Substitutions in a nanobody against a Cyanovirin-N domain-containing protein

The target is a Cyanovirin-N domain-containing protein from Erythrobacteraceae.

Target sequence: MLFLSVLLAAPLANQAVDSQRYSGDCIYPPELAKRAPETLLLTCQRAEITATSIAFGLAGWDVETRFHGRFDGNRLDLDSVTLTNGRTVAVRGLCQVSYANSRVSTIACTAVSDAEGSLAVNFVRLG

Starting nanobody, numbered sequentially along the chain: EVQLVESGGGLVQAGGSLRLSCVASGIDNFYGYHAWYRQPPGNERDWVATIIIDRTYYADSVKGRFTVSRDNAKNTLYLQMNSLEPEDTATYYCWDFPSQIWGQGTLVTVSS

In silico complex, binder last:
Amino acid sequence: MLFLSVLLAAPLANQAVDSQRYSGDCIYPPELAKRAPETLLLTCQRAEITATSIAFGLAGWDVETRFHGRFDGNRLDLDSVTLTNGRTVAVRGLCQVSYANSRVSTIACTAVSDAEGSLAVNFVRLG
Amino acid sequence: EVQLVESGGGLVQAGGSLRLSCVASGIDNFYGYHAWYRQPPGNERDWVATIIIDRTYYADSVKGRFTVSRDNAKNTLYLQMNSLEPEDTATYYCWDFPSQIWGQGTLVTVSS
Repeated sequence: MLFLSVLLAAPLANQAVDSQRYSGDCIYPPELAKRAPETLLLTCQRAEITATSIAFGLAGWDVETRFHGRFDGNRLDLDSVTLTNGRTVAVRGLCQVSYANSRVSTIACTAVSDAEGSLAVNFVRLG
Repeated sequence: EVQLVESGGGLVQAGGSLRLSCVASGIDNFYGYHAWYRQPPGNERDWVATIIIDRTYYADSVKGRFTVSRDNAKNTLYLQMNSLEPEDTATYYCWDFPSQIWGQGTLVTVSS
């Protein structure tokens, strides 16, 4: 199925697309890493949106970080994150999917865990 | 469109207190990663405080004197500033991580 994409969160976004992968980069303001040393800023080149999760990986997708939760419109309210080592940890937080011209433009995630600290992602789609 | 508007700045004597507010509009959610920065006259913008979900972090120079908080129902970020010193004189800005947007700033002047 290549019609219209369901994970774009359009009014008819349920066009039966199980997942959607996007190419891009995780991009941050130059000073953010220096000012938020307690927060892991994810490096990424790919993102994937499913009905209940958003994941980020490098170009080869050999490993991934996957944020799990429940969508409310364009916001994924988080319950857990599966880390690149395969461990799943409980978190509080959200991912926000933003659109430009009816296409996914950015995905921003923020999560906190008692065990793993804080994690932030700012994925910007290319093309 | 996303907008952040700071308020609550003004002139205050050393030892005094102020509460800054940052009201957000055009944001789908206001529960996440927000921060306060300040720019002293003639200087670079410096980090002051961060709230990430329910965790808070502070620059060493303000620990114990400043408190960051958020009211998600009002889309408002706060900075309670106590025991103000002349060195706290600056324009204070709020910042929203998902949008990467800054507010316009509110000036705080602490007189000795």

All structures and effects on binding here are computational predictions, not measurements.

1. The first trial makes Y31H and H34N in the binder's CDR1. Y31 rests on target L94, while H34 has no steady target contact. The variant's affinity is estimated to be far higher than the starting design's, so it becomes the incumbent. H31 only grazes L94 and N34 still has no steady partner, so direct contacts don't explain the gain. Binder Y37 and E44 newly engage target K34, and binder Y33 meets target T39, which may reflect a shift in seating.

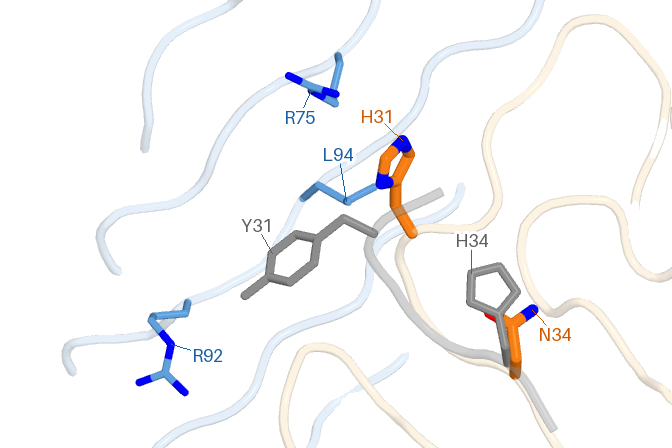
Y31H and H34N near target R75, R92 and L94, with old side chains gray, new ones orange and target residues blue. In every panel, a dashed line is a polar contact in that particular model; the text goes by what most predictions agree on, which may be fewer bonds.

2. F97S changes a CDR3 ring that lies against target Y28, L32, A120, V121 and N122. With this substitution, the complex is predicted to form far less readily than the incumbent's. Serine offers only a hydrogen bond to N122, probably a poor exchange for covering a broad, largely nonpolar patch.

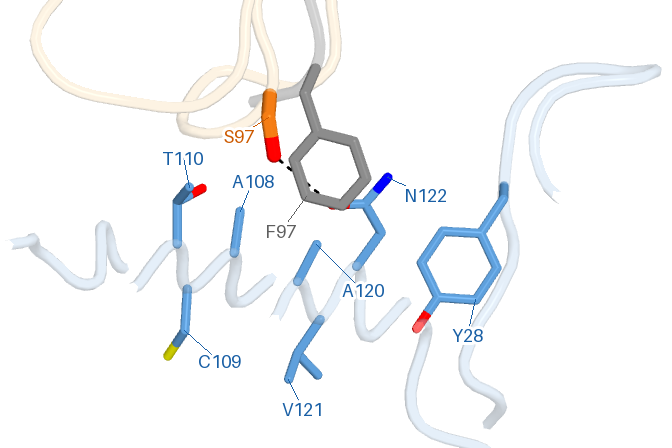
F97S with target Y28, A120, V121 and N122.

3. I53S replaces a CDR2 side chain that sits on target R92, G93, T110 and V112. The variant is modelled as binding far more loosely than the incumbent. No reliable pose emerges, so its contacts can't be read. A plausible cause is the loss of nonpolar bulk against these target strands.

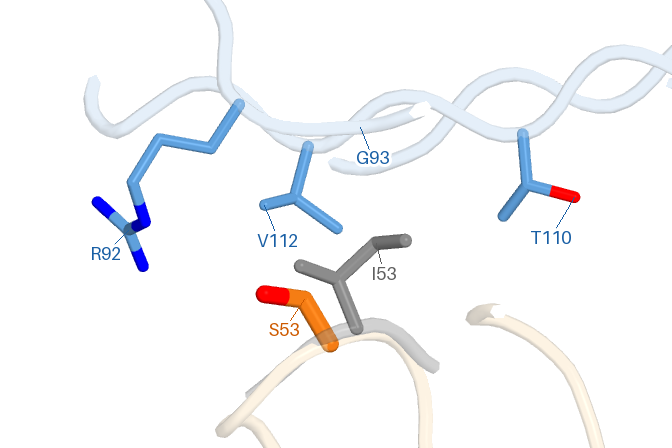
I53S laid onto the earlier design's pose, beside target R92, G93, T110 and V112.

4. W95I and Q100T come together in CDR3, where W95 contacts target P29 and L32, and Q100 contacts target N122. Introducing the pair is expected to lower binding, and the incumbent stays. I95 merely brushes L32, while T100 touches P29 instead of N122. The missing tryptophan ring is a reasonable suspect, though this trial cannot separate the substitutions.

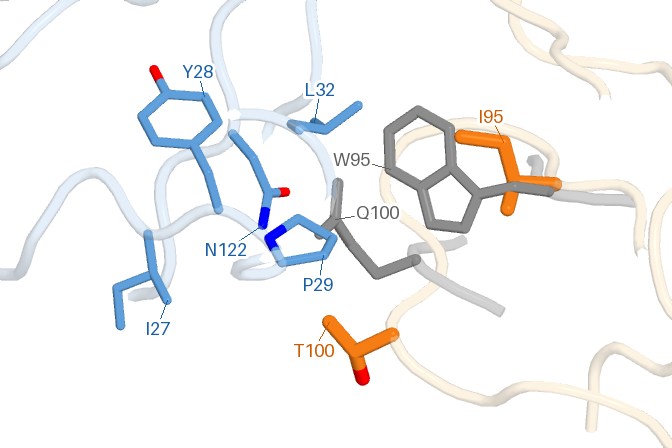
W95I and Q100T with target P29, L32 and N122.

5. I52F alters a CDR2 residue lying on target T110, V112 and S118. Carrying it, the binder forms a predicted interaction far weaker than the incumbent's. F52 keeps those partners and adds target T39, but binder Y33 loses target T39 and A120, and binder Y37 loses its hydrogen bond to the target K34 backbone. The larger ring may fit only by displacing its neighbours.

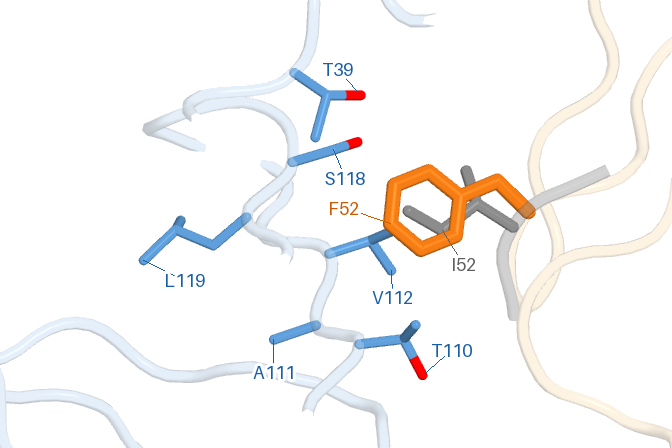
I52F with target T39, T110, V112 and S118.

6. P98F and Q100F both fall in CDR3. P98 skims target A108 and N122, and Q100 leans on N122. The variant's affinity is estimated to be higher than the incumbent's, and both substitutions carry forward. F98 spreads across target L94, Q96, A108, C109 and T110, while F100 meets target Y28, P29 and N122. Binder N29 also gains a hydrogen bond to Q96. Both rings probably bury previously underused surface, though their individual shares are unknown.

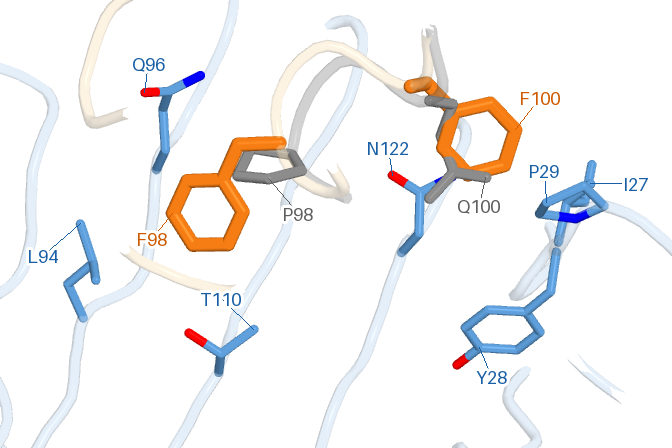
P98F and Q100F with target Y28, P29, L94, Q96, T110 and N122.

7. F98I swaps the binder ring covering target L94, Q96, A108, C109 and T110 for a branched side chain. The complex is computed to form far less readily than the incumbent's. I98 reaches only L94 and Q96, and the hydrogen bond from binder N29 to Q96 disappears. Hydrophobicity alone seems insufficient here, with the ring's reach and flat face likely mattering too.

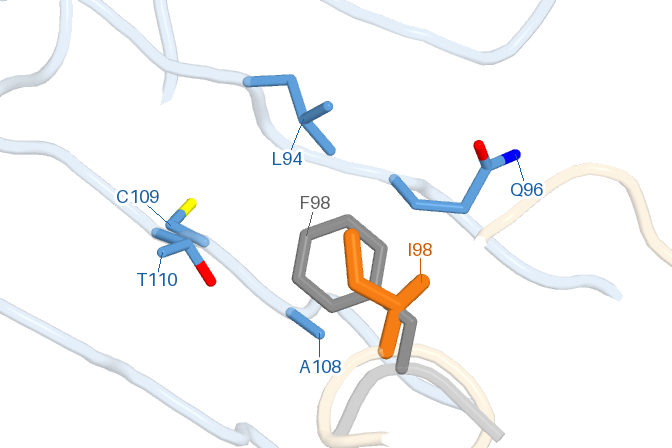
F98I with target L94, Q96, A108, C109 and T110.

8. This trial pairs N29L in CDR1 with F100V in CDR3. N29 touches target L94 and hydrogen-bonds to Q96, while F100 lies against target Y28, P29 and N122. The variant is predicted to bind far more loosely than the incumbent. Neither new residue holds a steady contact, and binder Y37 and E44 let go of target K34. Valine may be too short, and leucine's side chain cannot hydrogen-bond, so either could contribute.

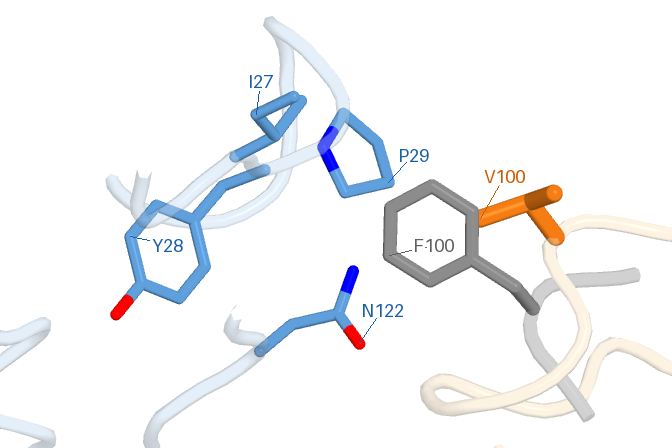
F100V with target I27, Y28, P29 and N122.

9. G32P and R55P put prolines in CDR1 and CDR2. G32 lightly touches target L94 and T110. R55 rests on target V112, hydrogen-bonds to the S113 backbone and forms a salt bridge with D114, though it sits near the like-charged R92. Introducing both is expected to lower binding sharply, so the incumbent stands. P32 contacts L94, but P55 keeps only V112. The lost polar bonds or proline's backbone constraints could be responsible.

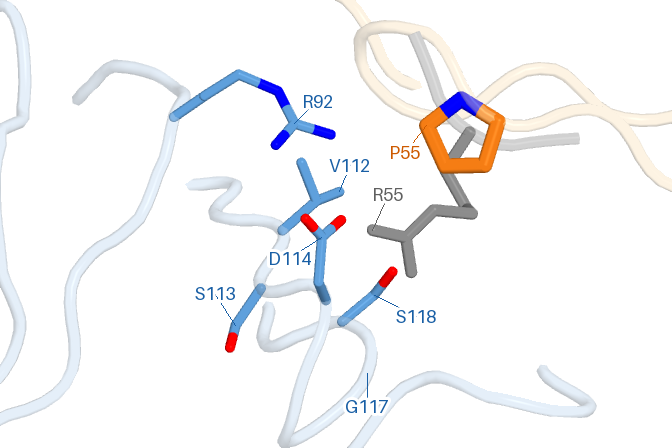
R55P with target R92, V112, S113 and D114.

10. W95V and F100M change CDR3 rings that share target P29, with W95 also on target L32 and F100 on target Y28 and N122. Carrying both, the binder forms a modelled interaction far weaker than the incumbent's. V95 has no steady contact and M100 retains only P29. Together with trials 4 and 8, this suggests the patch prefers broad aromatic side chains, although neither position is tested alone.

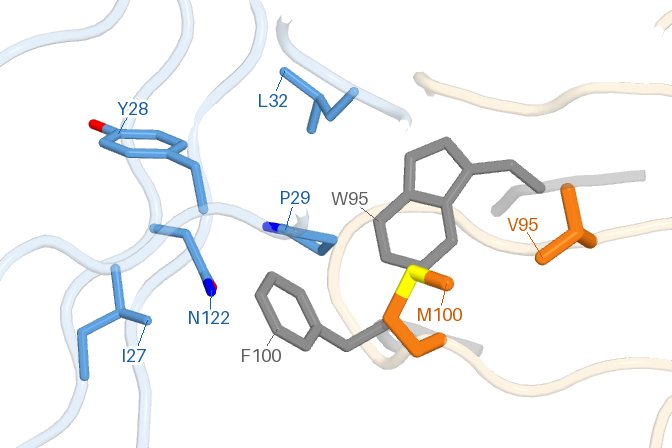
W95V and F100M with target Y28, P29, L32 and N122.

11. N29F replaces the binder asparagine contacting target L94 and Q96, and I53V shortens the side chain on target R92, G93 and V112. The variant's affinity is estimated to be close to that of the incumbent, which stays. F29 has no steady partner, whereas V53 keeps the isoleucine's contacts and adds target T110 and A111. Valine may preserve the nonpolar packing that serine could not, though opposing effects of the two substitutions could also cancel.

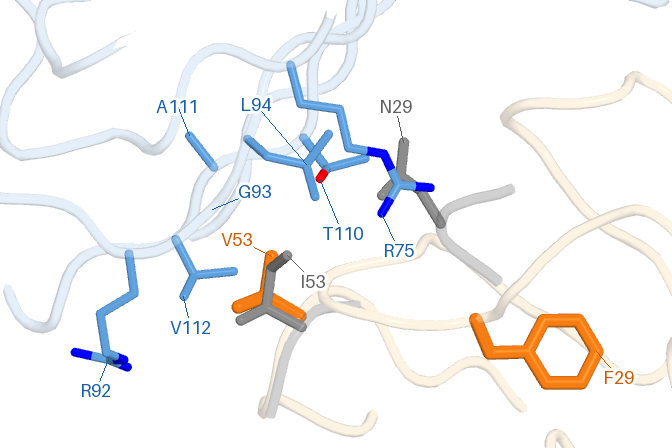
N29F and I53V with target R75, R92, G93, L94, T110 and V112.

12. Y57L in CDR2 accompanies F98Y in CDR3. Y57 contacts target A36 and E38 and hydrogen-bonds to S118, while F98 covers the target strands around L94 and T110. With these substitutions, the complex is predicted to form less readily than the incumbent's. L57 keeps only A36. Y98 retains the ring's packing and adds hydrogen bonds to L94 and T110. These may not repay the cost of burying a hydroxyl, or the losses at position 57 may dominate.

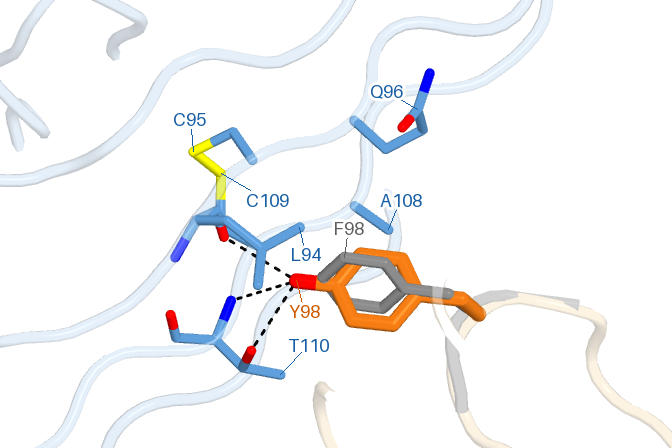
F98Y with target L94, C95, Q96, A108, C109 and T110.

13. I52Y and F100L change the binder's isoleucine on target T39 and V112 and its ring on target Y28, P29 and N122. The variant is computed to bind far more loosely than the incumbent. Its pose is too uncertain for contacts to be assigned. Crowding at position 52 would agree with trial 5, but removing the ring at 100 may also matter.

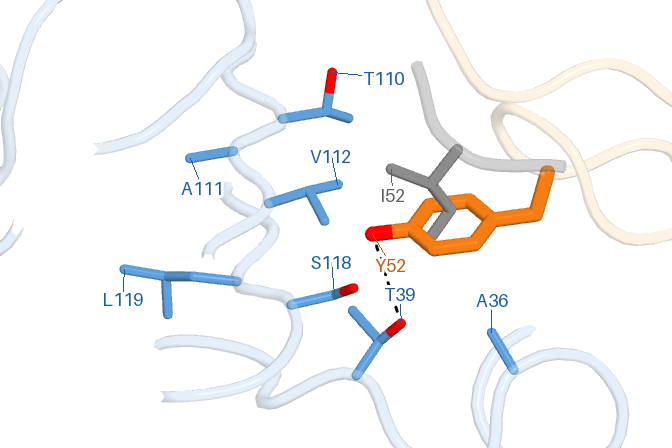
I52Y with target T39, T110, V112 and S118.

14. N29L and F98L alter binder residues that both contact target L94 and Q96, with F98 extending to target A108, C109 and T110. Introducing them is expected to lower binding, and the incumbent is kept. L29 makes no steady contact, and L98 touches only L94 and A108. Thinner coverage of these strands is a likely cause, though the lost asparagine hydrogen bond could contribute.

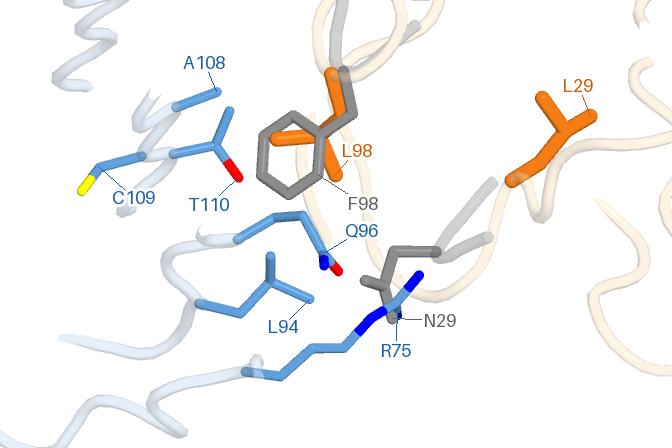
N29L and F98L with target R75, L94, Q96, A108 and T110.

15. H31D replaces a CDR1 histidine that only grazes target L94. Carrying it, the binder forms a predicted interaction stronger than the incumbent's, and this variant takes its place. D31 makes a salt bridge with target R75, and binder F98 adds target C95. Because the substitution comes alone, the gain belongs to it, probably through placing a negative charge beside the arginine.

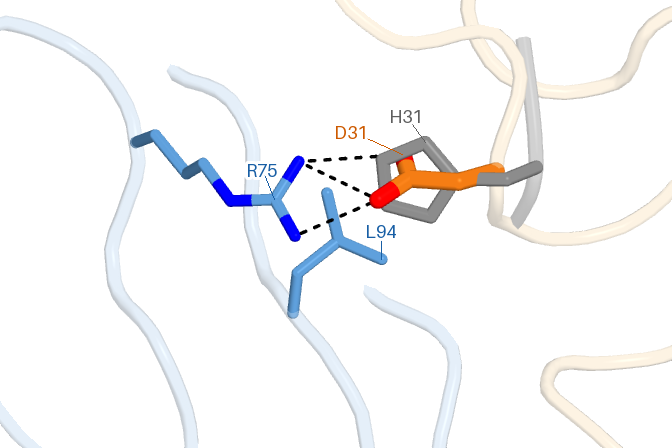
H31D with target R75 and L94.

16. G32H and F98W enlarge two binder residues. G32 skims target L94 and T110, while F98 covers target L94 to Q96 and A108 to T110. With both, the complex is modelled as forming far less readily than the incumbent's. H32 contacts L94 and hydrogen-bonds to T110, but W98 loses C109 and T110. The larger residues may compete for the same surface, and neither is carried forward.

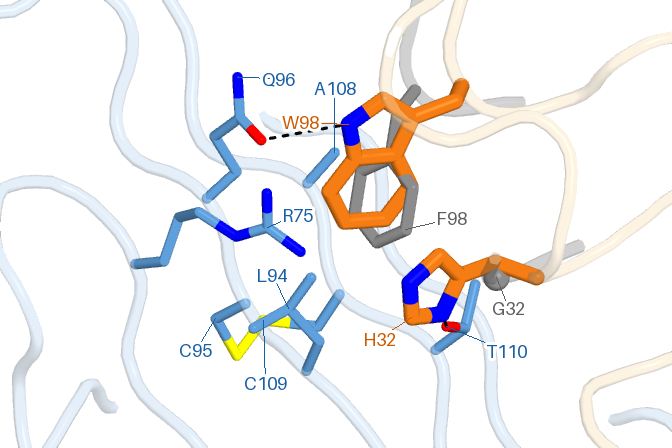
G32H and F98W with target L94, C95, Q96, A108, C109 and T110.

The best design overall comes from trial 15. It carries Y31D, H34N, P98F and Q100F relative to the start, and is predicted to bind far better, with a confidently modelled interface.

Final sequence: EVQLVESGGGLVQAGGSLRLSCVASGIDNFDGYNAWYRQPPGNERDWVATIIIDRTYYADSVKGRFTVSRDNAKNTLYLQMNSLEPEDTATYYCWDFFSFIWGQGTLVTVSS

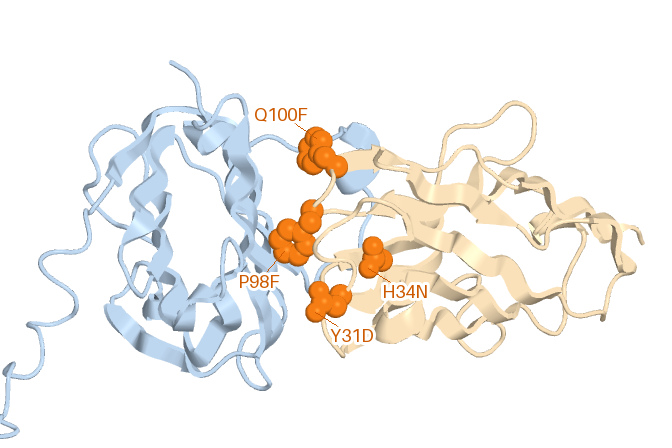
The whole final complex, with the target pale blue, the binder pale orange and side chains that differ from the start as orange spheres.

For this target, the predictions favor an aromatic CDR3. Binder F97 covers the patch around target Y28, L32 and A120, and binder F98 spans the strands bearing target L94 and T110. Single substitutions support both. Binder W95 and F100, around target P29, also look worth keeping, though that evidence comes from paired changes. In CDR2, they favor compact nonpolar residues near target V112: isoleucine at 52, and isoleucine or possibly valine at 53.

Around this core, the predictions favor complementary charges, most clearly binder D31 against target R75. The best model also pairs binder D54 with target R92, binder R55 with target D114, and binder E44 and D46 with target K34, while binder Y57 hydrogen-bonds to target S118. The predictions argue against shrinking the CDR3 rings, an aromatic at 52, serine at 53, prolines at 32 and 55 together, and enlarging 32 and 98 together.